Side-chain recognition between a minibinder and a PEGA domain protein

The target, a PEGA domain protein from Candidatus Brocadiales (possibly a single domain of it): MGDFGSIIQDSSKIQEETITVEIISNPLGANIEVNNDYIGKTPCTVSLPANYKGEFTRDTIVQALPVIGGQYSQQKSFIGGYDHDYIVNDVIPKRIFFDMNLQPVQPDINVDIDE

The starting binder, 70 residues long: SLDPRLARAYRRARRRYPGYNVLLIPASRAPEKLRFLRQRRYRILRRLRDKNGREYTLVLVRRAGAPPPQ

The predicted pose of the binder on its target:
Amino acid sequence: MGDFGSIIQDSSKIQEETITVEIISNPLGANIEVNNDYIGKTPCTVSLPANYKGEFTRDTIVQALPVIGGQYSQQKSFIGGYDHDYIVNDVIPKRIFFDMNLQPVQPDINVDIDE
Amino acid sequence: SLDPRLARAYRRARRRYPGYNVLLIPASRAPEKLRFLRQRRYRILRRLRDKNGREYTLVLVRRAGAPPPQ
Repeated sequence: MGDFGSIIQDSSKIQEETITVEIISNPLGANIEVNNDYIGKTPCTVSLPANYKGEFTRDTIVQALPVIGGQYSQQKSFIGGYDHDYIVNDVIPKRIFFDMNLQPVQPDINVDIDE
Repeated sequence: SLDPRLARAYRRARRRYPGYNVLLIPASRAPEKLRFLRQRRYRILRRLRDKNGREYTLVLVRRAGAPPPQ
């Protein structure tokens, strides 16, 4: 119990499952970050916290950073949260693919008020 | 203990827009949540108030894995 690195995840409040996600890109070798935490180069895997339905429990950004000049960073955003917030969360995918040759499109925030 | 009118609006949106994530966001969380959703291109359906005057924003976002809207 007192051993460093052997601390048991004992949250008497929450026990989350994890789901392993495969991350790939074209071309391979992109650097992957999840919520600004470095994971590795594609192809790689990451284990993400999941609820019992296999959904994200928190908002999650997966980024693929290029290692070749002329390419752009890519990212995918996933909605997470707890049911008491009245939010439909994204299901954690088995695989995430990044095409590193795309130009990223970042639309302005669109507001559509239905009165 | 969500106001029944808000809960009804949320459930109606879930039925009407099955290809979307539906979010009912209290105003206190809206700035941070909408900033996160920027890259997913969201659409605000309605702004609603509960009995105590608290404002909520009912939002649609295309489900994950769909191509981003252009």

The site combines a hydrophobic surface around target I61, F78 and I79, an exposed stretch from Y86 to V88, and acidic residues such as D59 and D90. The binder lays its first strand along that stretch and its second helix across the hydrophobic surface. All structures and effects described here come from computation and interface scoring, not from experiment. Mutations are always in the binder, and each mutant is made from and compared with the running best, initially the starting design.

The mutant with L24->P and I44->V is predicted to bind more weakly. L24 rests against target Y86 and shares a backbone hydrogen bond with it. Proline, which has no amide hydrogen and fits poorly in strands, loses both interactions and meets target F4 and I7 in a shifted pose. Position 44 only grazes the target with either side chain, so the proline is the likelier cause.

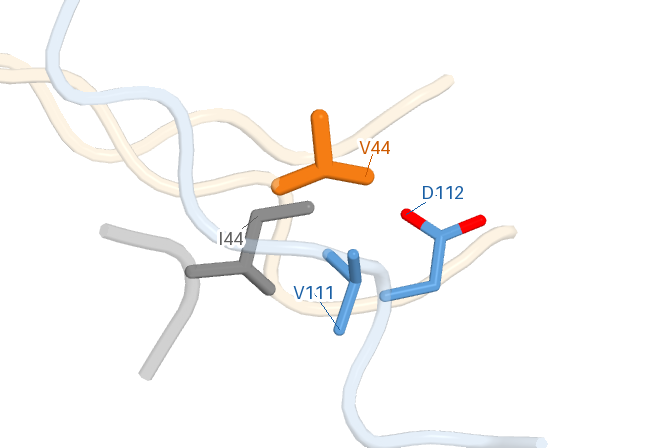
I44->V near target V111 and D112, with the old side chain in gray, the new one in orange and target residues in blue. Throughout, dashed lines are the polar contacts of just the one model drawn; the text follows the consensus of the predictions, so the two can differ.

K33->A with A64->E comes out far behind in the prediction, and the binder cannot be placed reliably. Alanine cannot reproduce the salt bridge from K33 to target D59 or its hydrogen bond to the backbone of target G80. A64 lies against target F78 and D90, where a glutamate might be repelled by the aspartate.

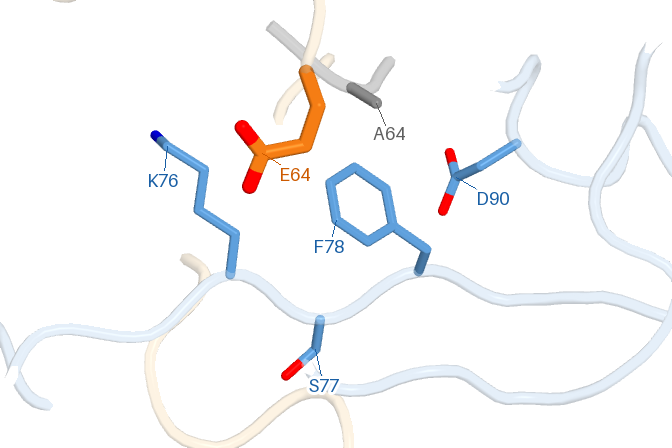
A64->E with target K76, S77, F78 and D90.

Combining R40->Q and R43->K is predicted to destabilize the complex greatly, leaving its geometry uncertain. R40 hydrogen-bonds to the backbone of target S77 and pairs with target D90, while R43 pairs with target D112. Glutamine gives up the charge, and lysine keeps it but lacks the broad guanidinium group. Either change could weaken the hold on these aspartates.

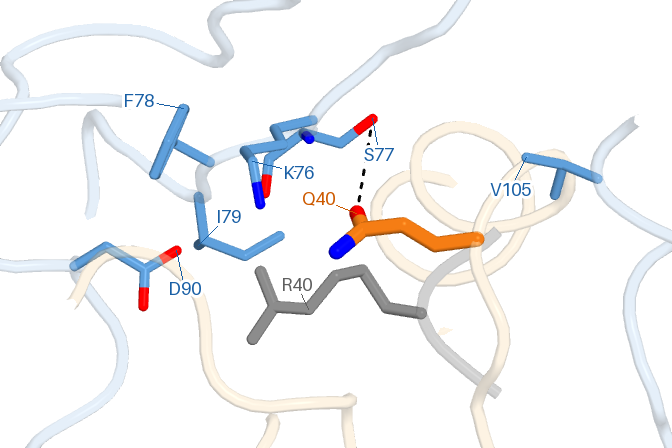
R40->Q with target S77, F78, I79 and D90.

A design carrying L2->Y and R38->M is expected to be a much weaker binder, with no dependable placement. In the running best, L2 touches target Y86 and R38 touches target I109. Tyrosine and methionine could both plausibly make such nonpolar contacts, so the interface does not explain the loss.

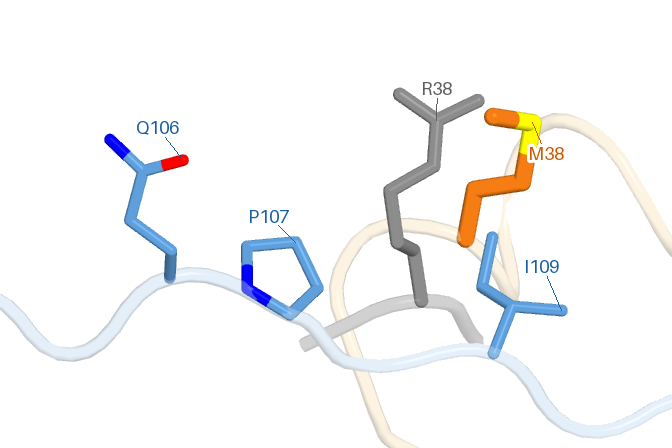
R38->M with target Q106, P107 and I109.

F36->L together with A64->K is far inferior by the score and yields no trustworthy model of the complex. The F36 ring spreads over target D59, T60, I61, S77, F78 and I79, a surface that the smaller leucine would probably cover less well. The lysine adds length and charge beside target F78 and D90, and may share the blame.

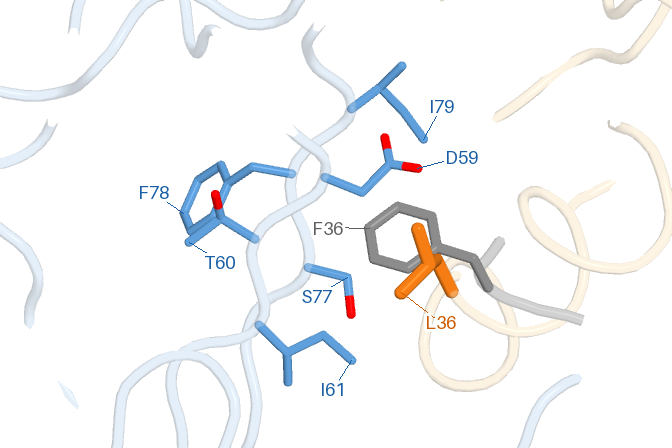
F36->L with target D59, T60, I61, S77, F78 and I79.

With Y10->I and I44->W, the binder is predicted to bind far more weakly and finds no well-defined position. Isoleucine removes the aromatic ring that lies against target Y86. Tryptophan brings considerable bulk to a position that only brushes target V111, D112 and I113, and might crowd either the target or the binder's own fold.

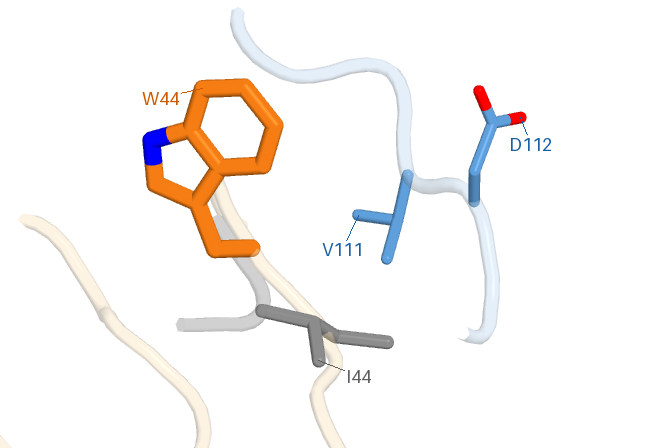
I44->W with target V111 and D112.

L24->F and F36->Y put the next mutant far behind in the prediction, its docking unresolved. Phenylalanine can keep the backbone hydrogen bond to target Y86 in principle, but needs more room beside it than leucine. Tyrosine adds a hydroxyl to the ring lying over target I61, F78 and I79, which could be costly if buried without a partner.

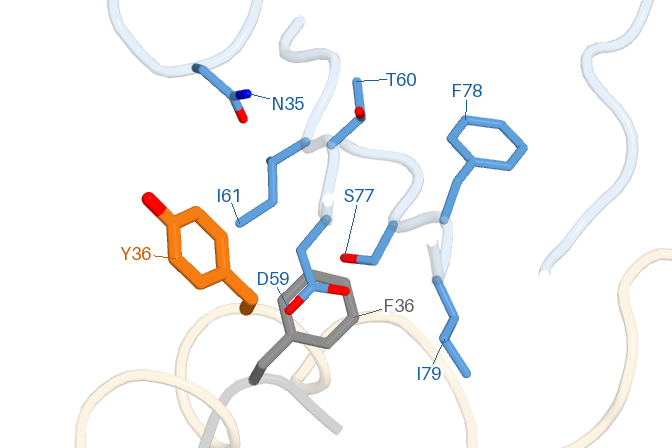
F36->Y with target D59, I61, S77, F78 and I79.

The pair A7->R and R40->K is predicted to destabilize the complex severely, and no credible arrangement emerges. A7 has no persistent contact with the target, although arginine needs much more space in the first helix. Lysine preserves the charge at position 40, but may be unable to span target S77 and D90 as arginine does.

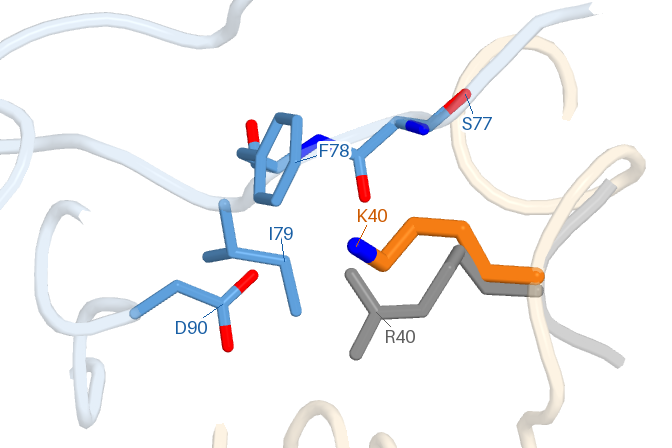
R40->K, laid onto the earlier design's pose, with target S77, F78, I79 and D90.

The mutant with R14->V and I44->V is predicted to bind much more tightly. Like the arginine before it, V14 touches target V88, now pairing one compact hydrophobic side chain with another, while V44 makes no lasting contact. Binder Y10 gains contact with target I87 and a hydrogen bond to the backbone of target V88, and binder A64 leaves target F78 and D90. A smaller residue at 14 may let the first helix settle closer, though its effect is not isolated. Both mutations are carried forward in the new running best.

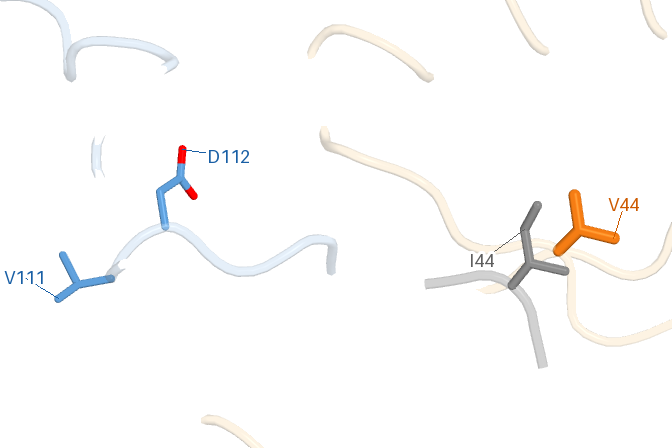
I44->V with target V111 and D112.

Adding A27->E and A64->M gives a design that is superior by the score. Position 27 stays clear of the target as either residue. Methionine reaches target F78, which A64 no longer touches, and its flexible, nonpolar chain suits an aromatic face. That contact is a plausible source of the gain, although the glutamate may contribute indirectly. This mutant becomes the running best, now carrying R14->V, A27->E, I44->V and A64->M.

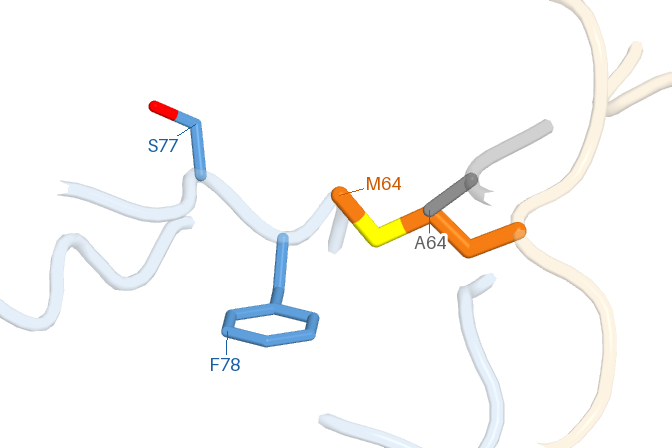
A64->M with target S77 and F78.

I25->T with R41->A is expected to make a far weaker binder, whose position on the target is uncertain. In the running best, R41 forms a salt bridge with target D108, which alanine cannot make. I25 does not engage the target, but a polar threonine might unsettle the strand that does.

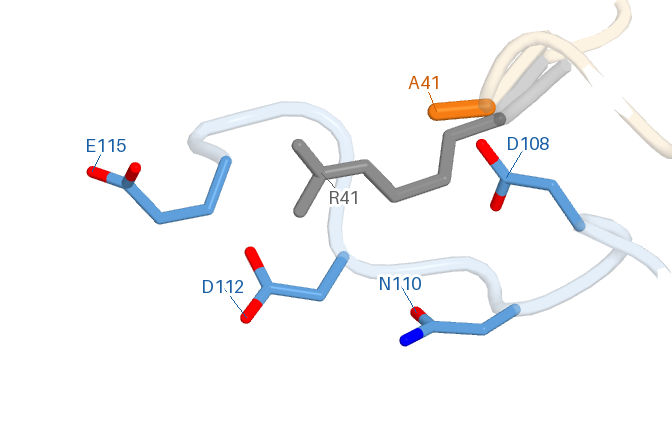
R41->A, laid onto the earlier design's pose, with target D108, N110, D112 and E115.

The mutations R11->E and Y56->T come out far behind in the prediction, without a reliable binding mode. Neither original residue holds the target, so the contacts offer no explanation. Reversing a charge near an acidic partner, or removing a ring that may support the binder's fold, could act indirectly.

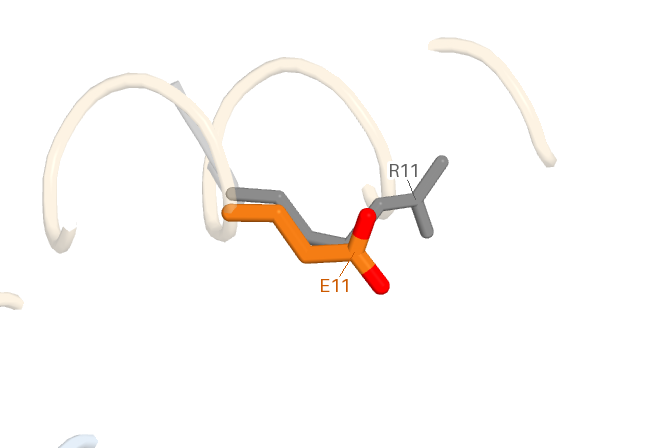
R11->E, laid onto the earlier design's pose, with no target residue close enough to be drawn.

Pairing R11->E with R41->A is also predicted to weaken binding greatly, and the model again fails to settle. The salt bridge to target D108 is no longer possible, and both mutations make the binder less positive. Each has now appeared in two unfavorable mutants, but never alone, so their shares remain unknown.

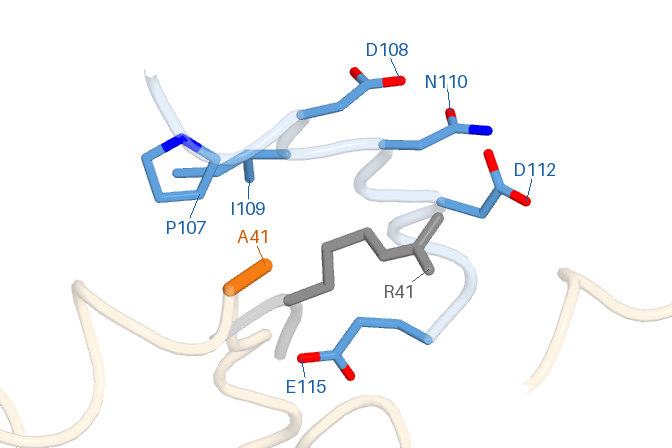
R41->A with target D108, N110, D112 and E115.

A mutant bearing V22->L and L60->I is far inferior by the score. L22 retains the backbone hydrogen bond to target V88, but I60 loses the contact that leucine makes with target I113, and binder Y10 parts from target I87. Both replacements remain hydrophobic, which suggests that side-chain shape matters at one or both strand positions.

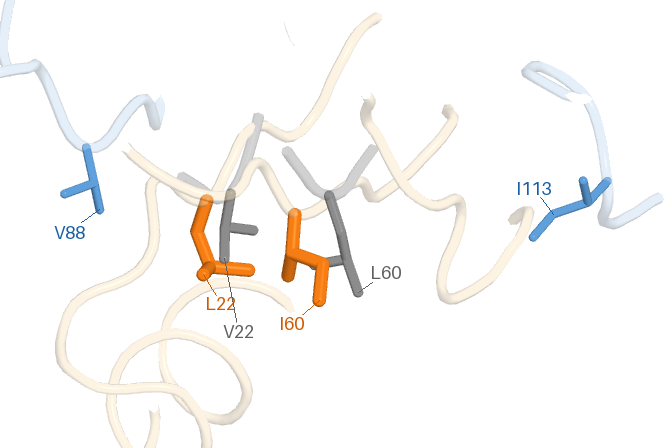
V22->L and L60->I with target V88 and I113.

R40->K combined with R62->L is predicted to bind much more weakly. K40 keeps the hydrogen bond to the backbone of target S77 and touches target I79, but the salt bridge to target D90 is gone. Position 62 is out of steady contact before and after. Binder A7 also loses its contact with target Y86, and binder Y10 and Q39 lose hydrogen bonds to target V88 and S77, respectively. Charge alone appears insufficient at position 40, though L62 may contribute to the decline.

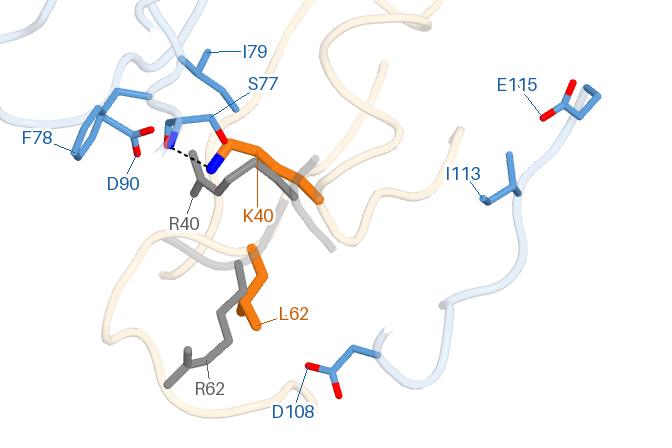
R40->K and R62->L with target S77, I79, D90 and D108.

Introducing K33->E and F36->L is predicted to destabilize the complex drastically, and the binder's placement becomes doubtful. Glutamate puts a negative charge where lysine pairs with target D59, while leucine reduces the side chain covering target I61, F78 and I79. The two changes probably erode neighboring parts of the second helix's grip.

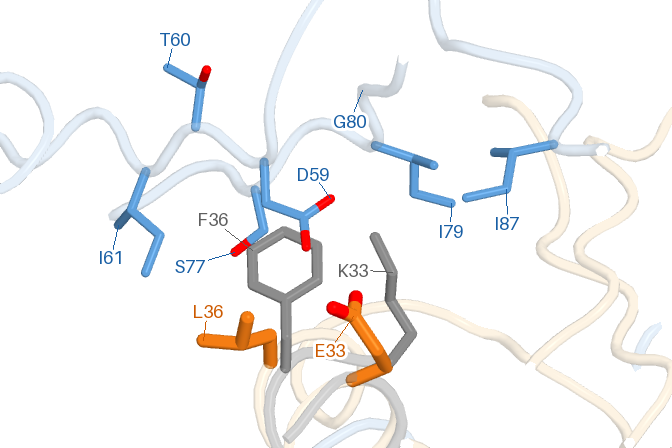
K33->E and F36->L, laid onto the earlier design's pose, with target D59, I61, S77 and I79.

L23->F with F36->Y falls far behind in the prediction and gives no convincing complex. L23 fits against target I79 and I87, and F36 also touches target I79. Enlarging both side chains may overcrowd this shared hydrophobic surface, with the tyrosine hydroxyl adding a polar group that is hard to accommodate.

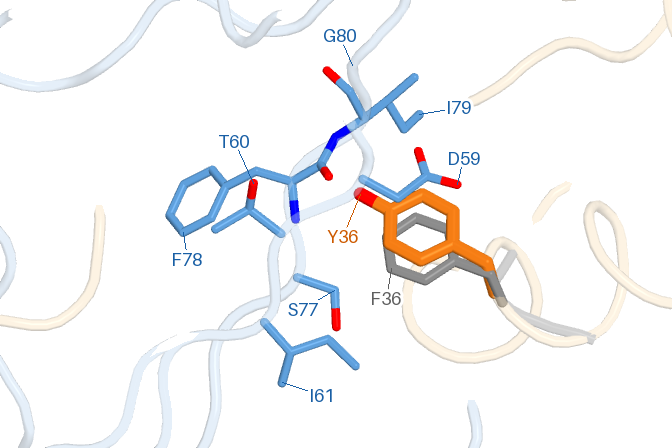
F36->Y, laid onto the earlier design's pose, with target D59, I61, S77, F78 and I79.

The design with L24->R and L60->M is expected to be a much weaker binder, and its orientation cannot be established. Arginine replaces a compact hydrophobic neighbor of target Y86 with a long, charged one, and methionine changes the shape presented to target I113. Either could loosen the fit provided by the leucines.

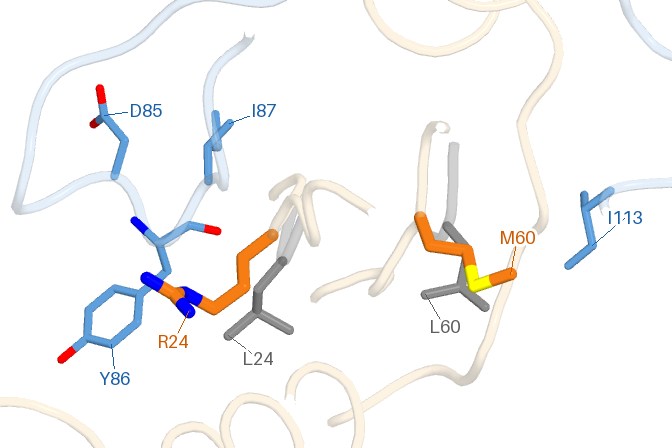
L24->R and L60->M, laid onto the earlier design's pose, with target D85, Y86, I87 and I113.

The best design overall carries R14->V, A27->E, I44->V and A64->M. It is predicted to bind much more tightly than the starting design, and its interface is modelled with confidence.

Its sequence: SLDPRLARAYRRAVRRYPGYNVLLIPESRAPEKLRFLRQRRYRVLRRLRDKNGREYTLVLVRRMGAPPPQ

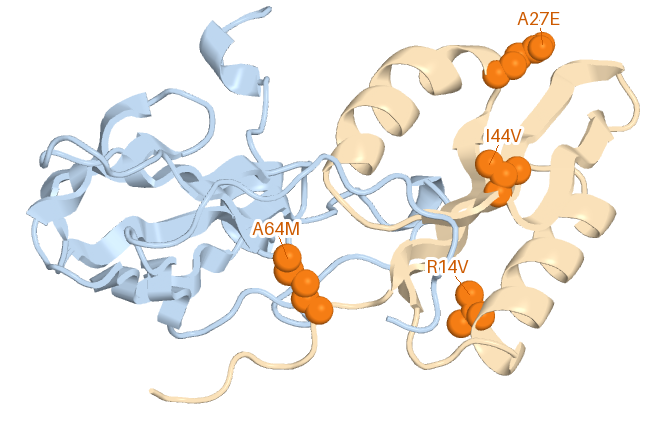
The whole final complex, with the target in pale blue, the binder in pale orange and the side chains that differ from the start as orange spheres.

Because the mutations come in pairs, this target's preferences at single positions are inferences. The predictions favor a binder whose strand pairs, through V22 and L24, with the backbone of target V88 and Y86, supported by hydrogen bonds from binder N21 to target V88 and D90. Alongside it they favor the ring and hydroxyl of Y10 against the target's Y86 to V88 stretch, and a compact hydrophobic residue such as V14 against target V88. The nonpolar surface around target I79 is best served by binder F36, L23, L37 and V61, with M64 reaching target F78 and L60 meeting target I113.

Around these contacts, the predictions favor positive side chains facing the target's aspartates: K33 for D59, R41 for D108, and at position 40 an arginine, which links S77 and D90. They argue against proline in the pairing strand, removal or reversal of those charges, and tryptophan at 44. Even conservative replacements, such as leucine or tyrosine at 36, lysine at 40 and isoleucine at 60, appear only in mutants predicted to bind far more weakly, so the models favor matching the shape of each side chain as well as its chemistry.